User: The target is a TlpA family protein disulfide reductase, or possibly one domain of it.

Target sequence: MLHNLKARYWPFFAIAMLLALPAACNGETAQDFEVELFDGGRFSLSEQYTDNVVVVNFWYPSCPPCREEMPEFQRAWEELEEEPVRFLGLFVPRGFDTENTAREFVAELGLTFDFGTDHREAIATAYGIEFYPTTWFIDRGGKVAATFVSAMDAQRITEIVQGLQ

Starting nanobody: QLQLVESGGGLVQPGGSLRLSCEASGFTFGIDVMGWYRQAPGKQRELVAFIFTDGFALYADSVKGRFTISRDNAKNTVYLQMNSLRPEDTAIYYCAALRDRVADEEMYWGKGTPVTVSS

Computed backbone of the complex, before any changes:
């Protein structure tokens, strides 16, 4: 057996395939959190994914690609809102923004899904969010089905959610 | 290096108007968002308004309806038209610029221009 037989015993191709993991879904259970919604309600992630696909979007108003994608999220929400799905826009206090500007942004764009504040970036930090926008798709049962780092369009959002139903 | 230079501050009576300007220079990249903060003595710096390159703007509640932010992209200049000024608007006004990329974001600050609203 050659010195390189470690790669053959522990197939280096299997390890290399693991090392080449896509940046998207890993199938782990999403870390739980709870936030207060802009409308005064409470959102508990683990309570919601029991019965719903949950779409969590990390954003802030002064983020240009975040602003570009929000009308697309609204269009997807309008198509999906009667299905067992919840959208949560998690405002992360960054750039110029405060919760006040986030509330104004939501009102100005006519966005009608749920929004809450990630105080002190605690959730974004726990989720390892490094870029904005970032969107997490969580299946029923709480597994992370997909993660996207970039602006999304309504067709892609809708297709992912429907594929998880 | 990116520099932000404010002008247009001064002393004005209540109910008066001022127009602030801030010119950005010394950079080799686009500036996606520009805005204004203010700081009264002994207070924390607070947002006034910000504006995107396409003119979309957001305002703090305390100034909405009285202040208007605008931008000249060719000059990399942001303006703040302040109408119906009140003593509570007395502060040092700072221009700010946000250079946000997918991988990085940085906030840049001017030196400030003082505004005093007093009779």
């Amino acid at each position: 057996m050659l010195h390189n037989l470690k790669a053959r015993y522990w197939p280096f191709f299997a390890i290399a395939m693991l090392l080449a993991l896509p940046a998207a879904c890993n199938g782990e259970t999403a870390q739980d959190f709870e936030v207060e919604l802009f409308d005064g309600g409470r959102f508990s992630l683990s309570e919601q994914y029991t019965d719903n696909v949950v779409v969590v979007n990390f954003w802030y108003p002064s983020c240009p690609p975040c602003r570009e994608e929000m009308p697309e999220f609204q269009r997807a929400w309008e198509e999906l809102e009667e299905e067992p799905v919840r959208f949560l826009g998690l405002f992360v206090p960054r750039g110029f923004d405060t919760e006040n500007t986030a509330r104004e942004f939501v009102a100005e764009l006519g966005l009608t899904f749920d929004f809450g504040t990630d105080h002190r970036e605690a959730i974004a930090t726990a989720y390892g969010i490094e870029f904005y926008p970032t969107t997490w798709f969580i299946d029923r049962g709480g597994k992370v089905a997909a993660t996207f780092v970039s602006a999304m369009d309504a067709q892609r959002i809708t297709e992912i959610v429907q594929g998880l139903q | 290096q990116l520099q932000l230079v404010e002008s247009g501050g001064g002393l004005v009576q209540p109910g008066g108007s001022l127009r602030l300007s801030c010119e950005a220079s010394g950079f080799t990249f686009g500036i996606d968002v520009m805005g204004w903060y203010r700081q009264a003595p002994g207070k924390q710096r607070e947002l006034v308004a910000f504006i995107f390159t396409d003119g979309f703007a957001l305002y703090a509640d305390s100034v909405k309806g009285r202040f208007t932010i605008s931008r000249d992209n060719a000059k990399n200049t942001v303006y703040l038209q302040m109408n119906s000024l009140r003593p509570e608007d007395t502060a040092i006004y700072y221009c700010a610029a946000l250079r946000d990329r997918v991988a990085d974001e940085e906030m840049y600050w001017g030196k400030g221009t003082p505004v005093t609203v007093s009779s």

What is the site like?

Advisor: Target loops supply Tyr60 to Cys63, Arg94 to Asp97, Phe131 and Tyr132. Helices add Pro64, Pro65, Arg67 and several residues from Asn100 to Leu109. Every structure and outcome here is computed, not measured. Numbering runs sequentially along each chain, without an antibody scheme.

User: In the first trial, does leucine in place of the binder's Met107 damage the interface?

Advisor: Yes, predicted binding suffers. This CDR3 methionine rests against the target's Gly95 and Phe96, while the leucine variant has no reliable bound model. A flexible, unbranched chain may fit that loop better. The start remains the incumbent, the design each mutation is made on and compared with.

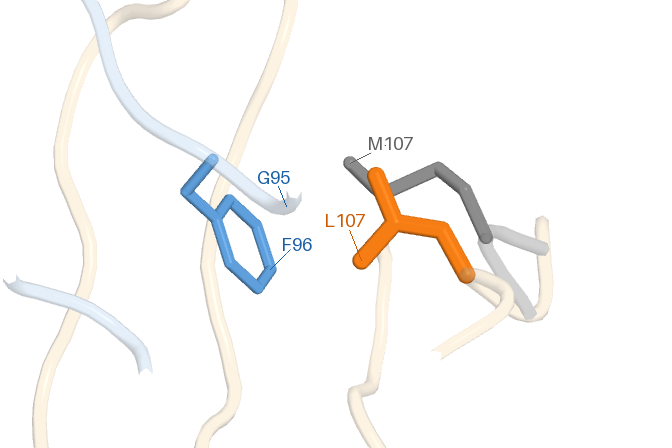
Leucine in place of Met107 by the target's Gly95 and Phe96, with the old side chain gray, the new one orange and target residues blue. The close-ups each come from a single predicted structure, whose polar contacts are dashed; the text follows the consensus of the predictions, so the two can differ.

User: How is binding affected by leucine in place of Phe56?

Advisor: Negatively, by prediction. The CDR2 ring lies against the target's Arg67, Phe105 and Leu109, and with leucine the binder's placement becomes uncertain. Leucine is hydrophobic too, but presumably cannot replace that broad, flat face.

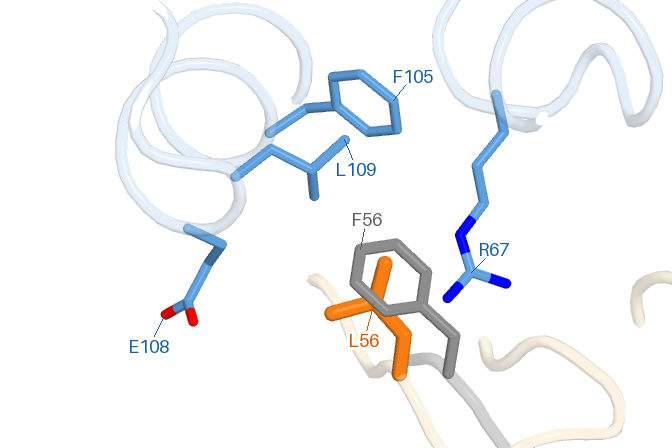
Leucine in place of Phe56, with the target's Arg67, Phe105, Glu108 and Leu109.

User: Compared with the incumbent, does phenylalanine in place of Ala97 improve binding?

Advisor: No, predicted binding is on a par. Either residue at this CDR3 position only grazes the target's Phe96. Elsewhere, the binder's Phe56 picks up the target's Glu108, but the mutation is not kept.

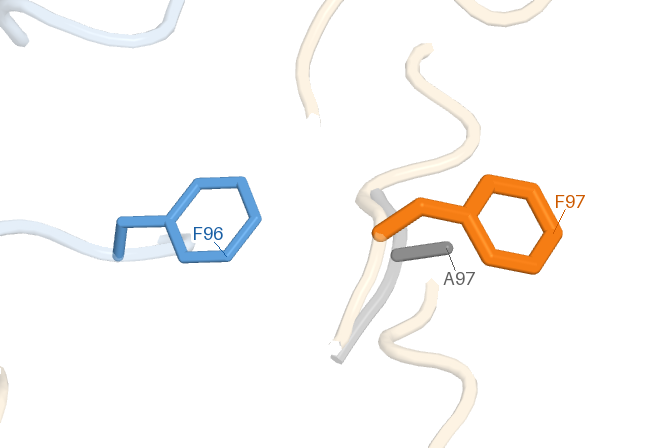
Phenylalanine in place of Ala97, with the target's Phe96.

User: Up, down, or flat: binding with tyrosine in place of Ala103?

Advisor: Flat, as modelled. In CDR3, both residues sit against the target's Phe131. The ring finds no additional partner, and alanine stays.

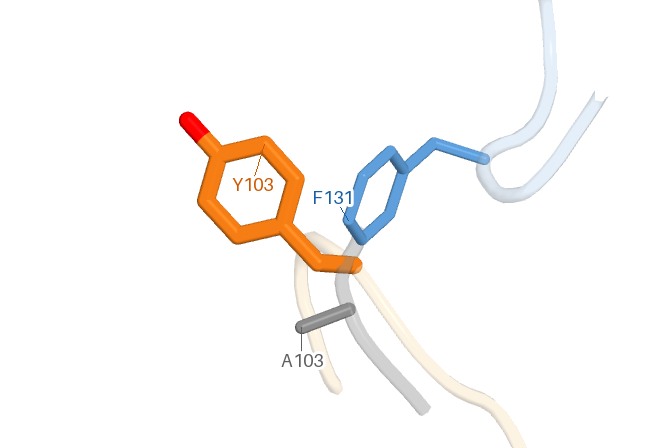
Tyrosine in place of Ala103, with the target's Phe131.

User: How would you sort isoleucine in place of Ala103: stronger binder, weaker binder, or no change?

Advisor: Weaker binder, by prediction. Alanine meets the target's Phe131, whereas isoleucine yields no trustworthy complex. Since the larger tyrosine is tolerated, branching next to the backbone is a likelier problem than size.

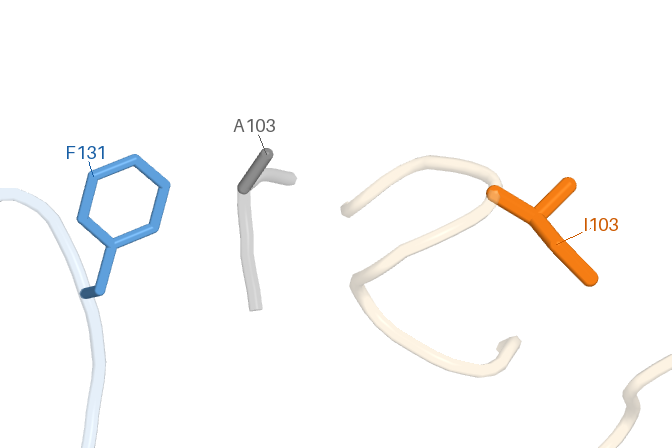
Isoleucine in place of Ala103, overlaid on the earlier design's pose, with the target's Phe131.

User: Does arginine in place of Asp104 damage the interface?

Advisor: No, it is predicted to benefit binding, and this variant becomes the incumbent. Neither residue at this CDR3 position touches the target consistently. Elsewhere, the binder's Phe56 gains the target's Glu108, and the binder's Asp61 is no longer close to the like-charged Glu104 of the target. The benefit may be indirect, perhaps through reducing the binder's negative charge near an acidic target.

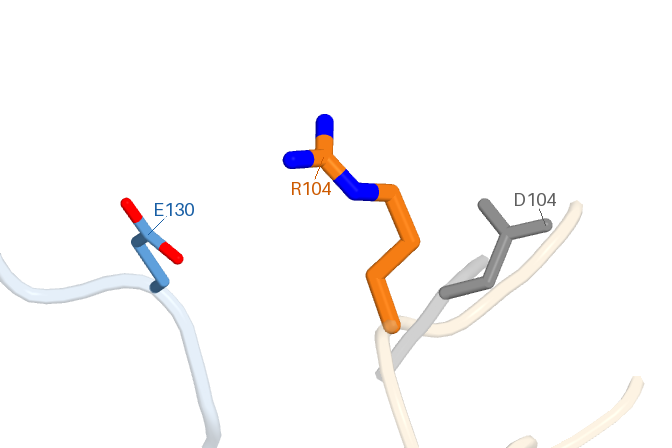
Arginine in place of Asp104, with the target's Glu130.

User: How is binding affected by glycine in place of Val102?

Advisor: It isn't, really, in the predictions. This CDR3 position just brushes the target's Phe131 either way, so the side chain seems to contribute little. Valine stays.

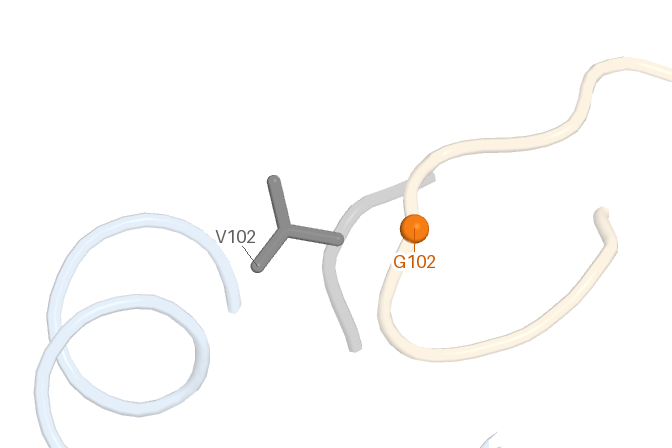
Glycine in place of Val102, with the old binder overlaid on the new pose.

User: Against the incumbent, does isoleucine in place of Leu98 improve binding?

Advisor: No, computed binding declines. In the incumbent, this CDR3 leucine contacts the target's Ser62 and Phe96. Isoleucine keeps Phe96 but trades Ser62 for Gly95, suggesting that leucine's shape better bridges the two target loops.

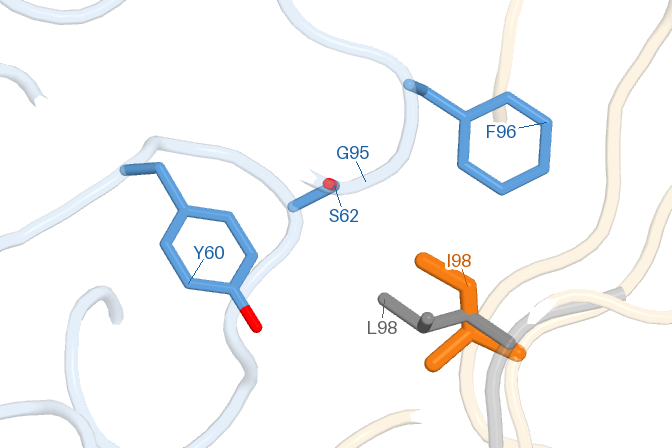
Isoleucine in place of Leu98, with the target's Tyr60, Ser62, Gly95 and Phe96.

User: Up, down, or flat with glycine in place of Leu98?

Advisor: Far down, by prediction. The side chain that spans the target's Ser62 and Phe96 is gone, and no dependable bound arrangement emerges. Glycine probably leaves a gap and may loosen CDR3.

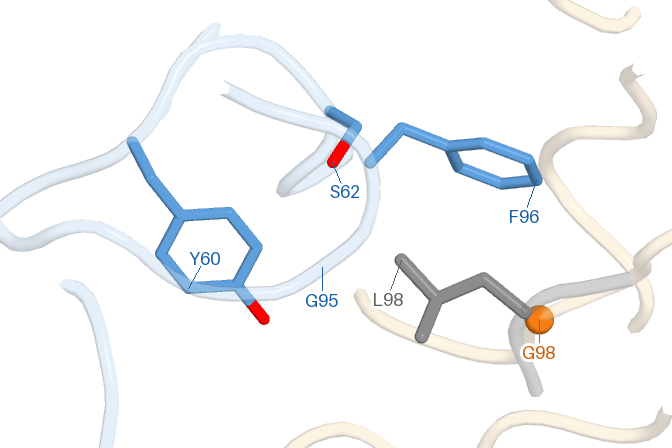
Glycine in place of Leu98, overlaid on the earlier design's pose, with the target's Tyr60, Ser62, Gly95 and Phe96.

User: Stronger binder, weaker binder, or no change: proline in place of Gly35?

Advisor: A much weaker binder is predicted. This CDR1 glycine hardly reaches the target's Phe96, so that contact does little to explain why the variant cannot be placed reliably. Proline restricts the backbone and lacks an amide hydrogen, which could disturb the nanobody's own strand.

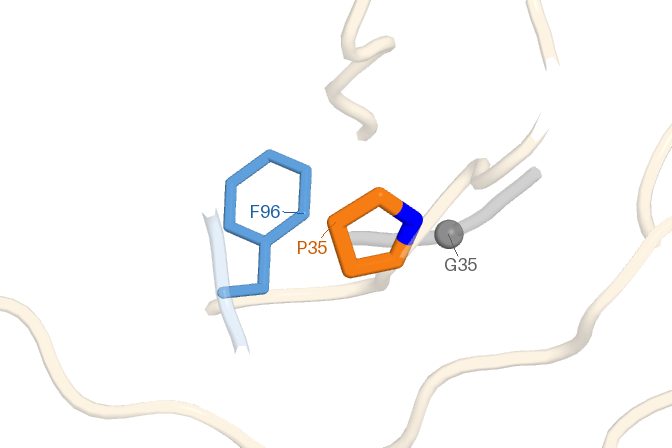
Proline in place of Gly35, with the target's Phe96.

User: Does tyrosine in place of Phe52 damage the interface?

Advisor: Yes, binding is expected to suffer badly. The CDR2 phenylalanine nestles against the target's Ser62, Pro64 and Arg67, while the tyrosine variant has no convincing fit. The only addition is a hydroxyl, which may lack room or a hydrogen-bond partner.

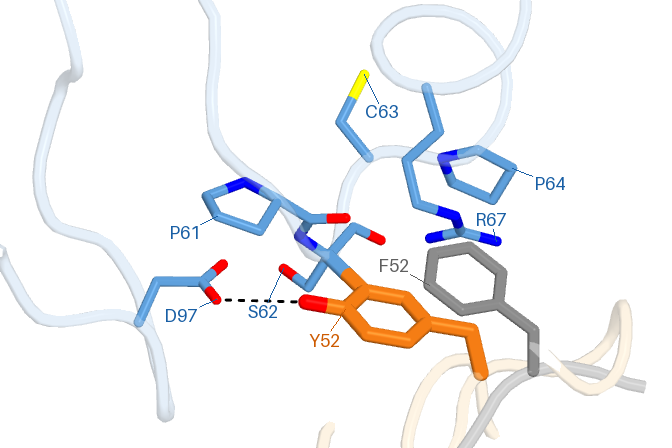
Tyrosine in place of Phe52, with target residues including Ser62, Pro64 and Arg67.

User: How is binding affected by phenylalanine in place of the binder's Ala96?

Advisor: Very negatively, as computed. This CDR3 alanine sits directly against the target's Phe96, and the variant gives no credible complex. A ring here probably claims space that the target's own ring needs.

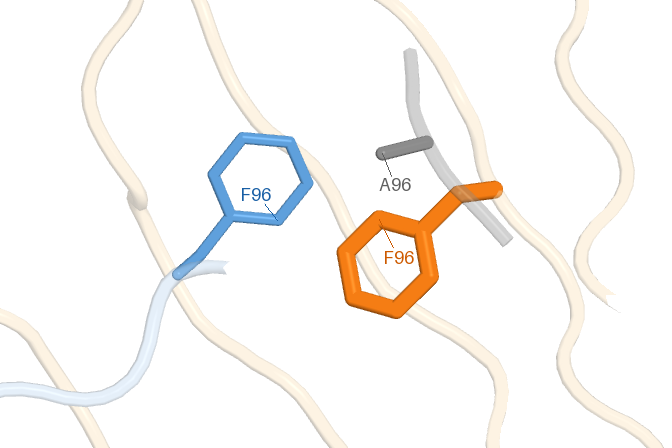
Phenylalanine in place of the binder's Ala96, with the target's Phe96.

User: Compared with the incumbent, does tryptophan in place of Asp100 improve binding?

Advisor: Yes, predicted binding improves greatly, making this the new incumbent. The CDR3 aspartate only skims the target's Pro64 and Pro65, whereas tryptophan lies against both, plus Tyr60, Cys63 and Tyr132. Its broad indole plausibly suits this surface of proline and aromatic rings. The binder's Ala103 also gains a backbone-to-backbone hydrogen bond with the target's Tyr132, and the binder's Glu105 now meets the target's Gly95.

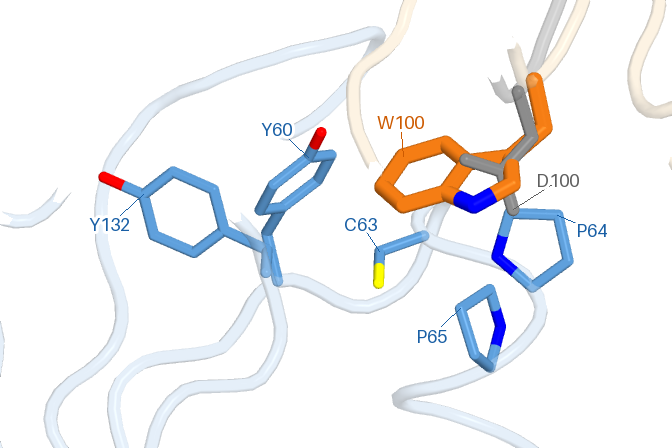
Tryptophan in place of Asp100, with the target's Tyr60, Cys63, Pro64, Pro65 and Tyr132.

User: Up, down, or flat: binding with glycine in place of Ala103?

Advisor: Up, by prediction, and the mutation is carried forward. Glycine gives up alanine's contact with the target's Phe131 but keeps the backbone hydrogen bond to Tyr132. Contacts alone do not explain the gain. Glycine may let the loop make that bond with less strain.

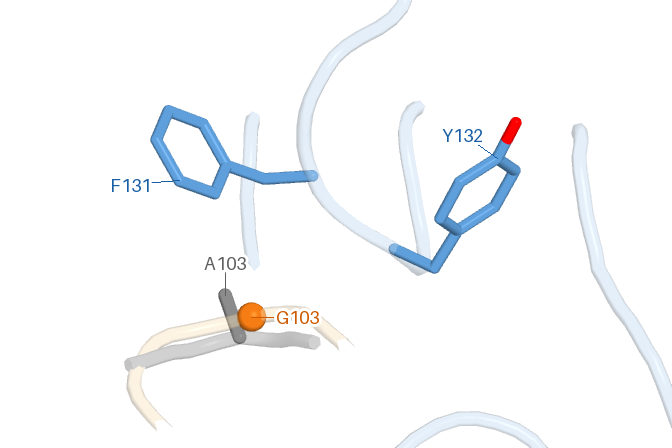
Glycine in place of Ala103, with the target's Phe131 and Tyr132.

User: Which bin takes tyrosine in place of Asp32: stronger, weaker, or no change?

Advisor: Much weaker, as modelled. The CDR1 aspartate leans on the target's Pro64, and with tyrosine the binding arrangement is unresolved. Crowding by the larger side chain is one possible cause.

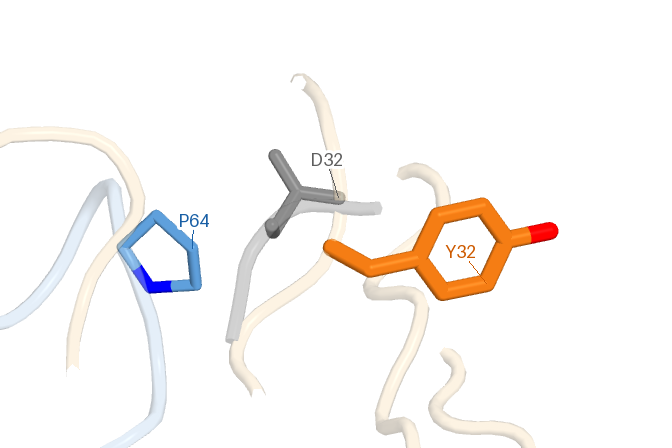
Tyrosine in place of Asp32, overlaid on the earlier design's pose, with the target's Pro64.

User: On the present incumbent, does leucine in place of Phe56 damage the interface?

Advisor: Yes, predicted binding suffers again. Leucine keeps the target's Arg67 and Glu108 but loses Phe105 and Leu109, and the binder's Phe52 loses the target's Pro64. The ring appears necessary to reach the hydrophobic side of the target's helix.

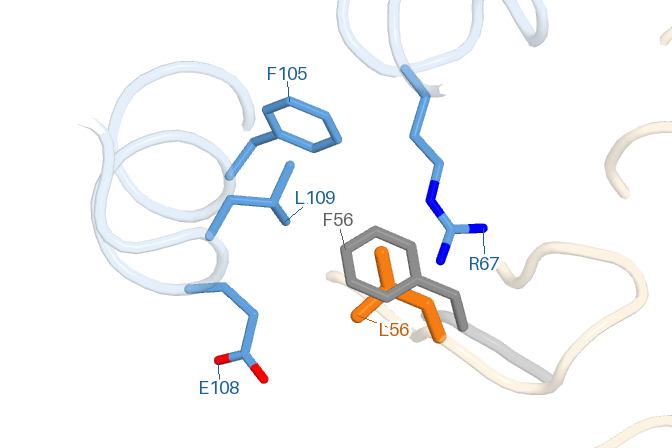
Leucine in place of Phe56, with the target's Arg67, Phe105, Glu108 and Leu109.

User: How is binding affected by arginine in place of Tyr59?

Advisor: Hardly at all, by prediction. The CDR2 tyrosine makes a backbone hydrogen bond to the target's Glu104, while arginine only grazes the target's Asn100 and Glu104. The added charge gains no salt bridge, and tyrosine stays.

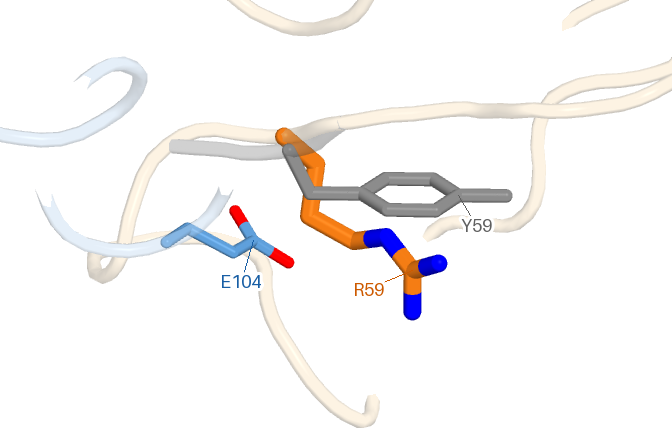
Arginine in place of Tyr59, with the target's Glu104.

User: Which design ranks best overall?

Advisor: The one with arginine in place of Asp104, tryptophan in place of Asp100 and glycine in place of Ala103. It is predicted to bind far better than the start, with a confidently modelled interface.

Its sequence: QLQLVESGGGLVQPGGSLRLSCEASGFTFGIDVMGWYRQAPGKQRELVAFIFTDGFALYADSVKGRFTISRDNAKNTVYLQMNSLRPEDTAIYYCAALRWRVGREEMYWGKGTPVTVSS

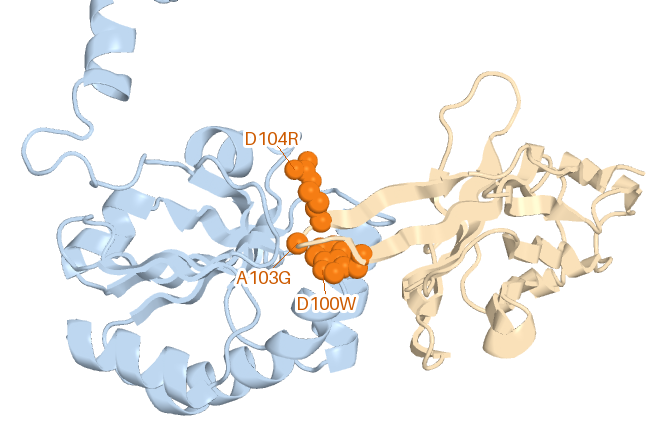
The whole final complex, with the target pale blue, the binder pale orange and side chains that differ from the start as orange spheres.

User: What does this target want from a binder?

Advisor: The predictions favor a close hydrophobic fit around the target's Phe96, supplied by the binder's Val33, Tyr37, Leu47, Phe50, Ala96, Leu98 and Met107. Shape matters there: binder position 96 does better small, 98 as leucine and 107 as methionine.

They also favor aromatic faces on the binder: Trp100 over the target's Tyr60, Cys63, Pro64, Pro65 and Tyr132, Phe52 by the target's Ser62, Pro64 and Arg67, and Phe56 reaching the target's Phe105 and Leu109. Modelled salt bridges join the binder's Asp54, Lys64 and Glu105 to the target's Arg67, Glu104 and Arg94 respectively, though no trial tests them.

With Trp100 present, glycine is favored over alanine at binder position 103. Arginine is favored over aspartate at 104 for less clear reasons, since in the final model it touches the target's Phe131 but also lies near the like-charged Arg94.

On the binder, the predictions argue against a large ring at 32 or 96, proline at 35, a hydroxyl on Phe52, leucine at 56 or 107, isoleucine at 98 or 103, and stripping the side chain from 98.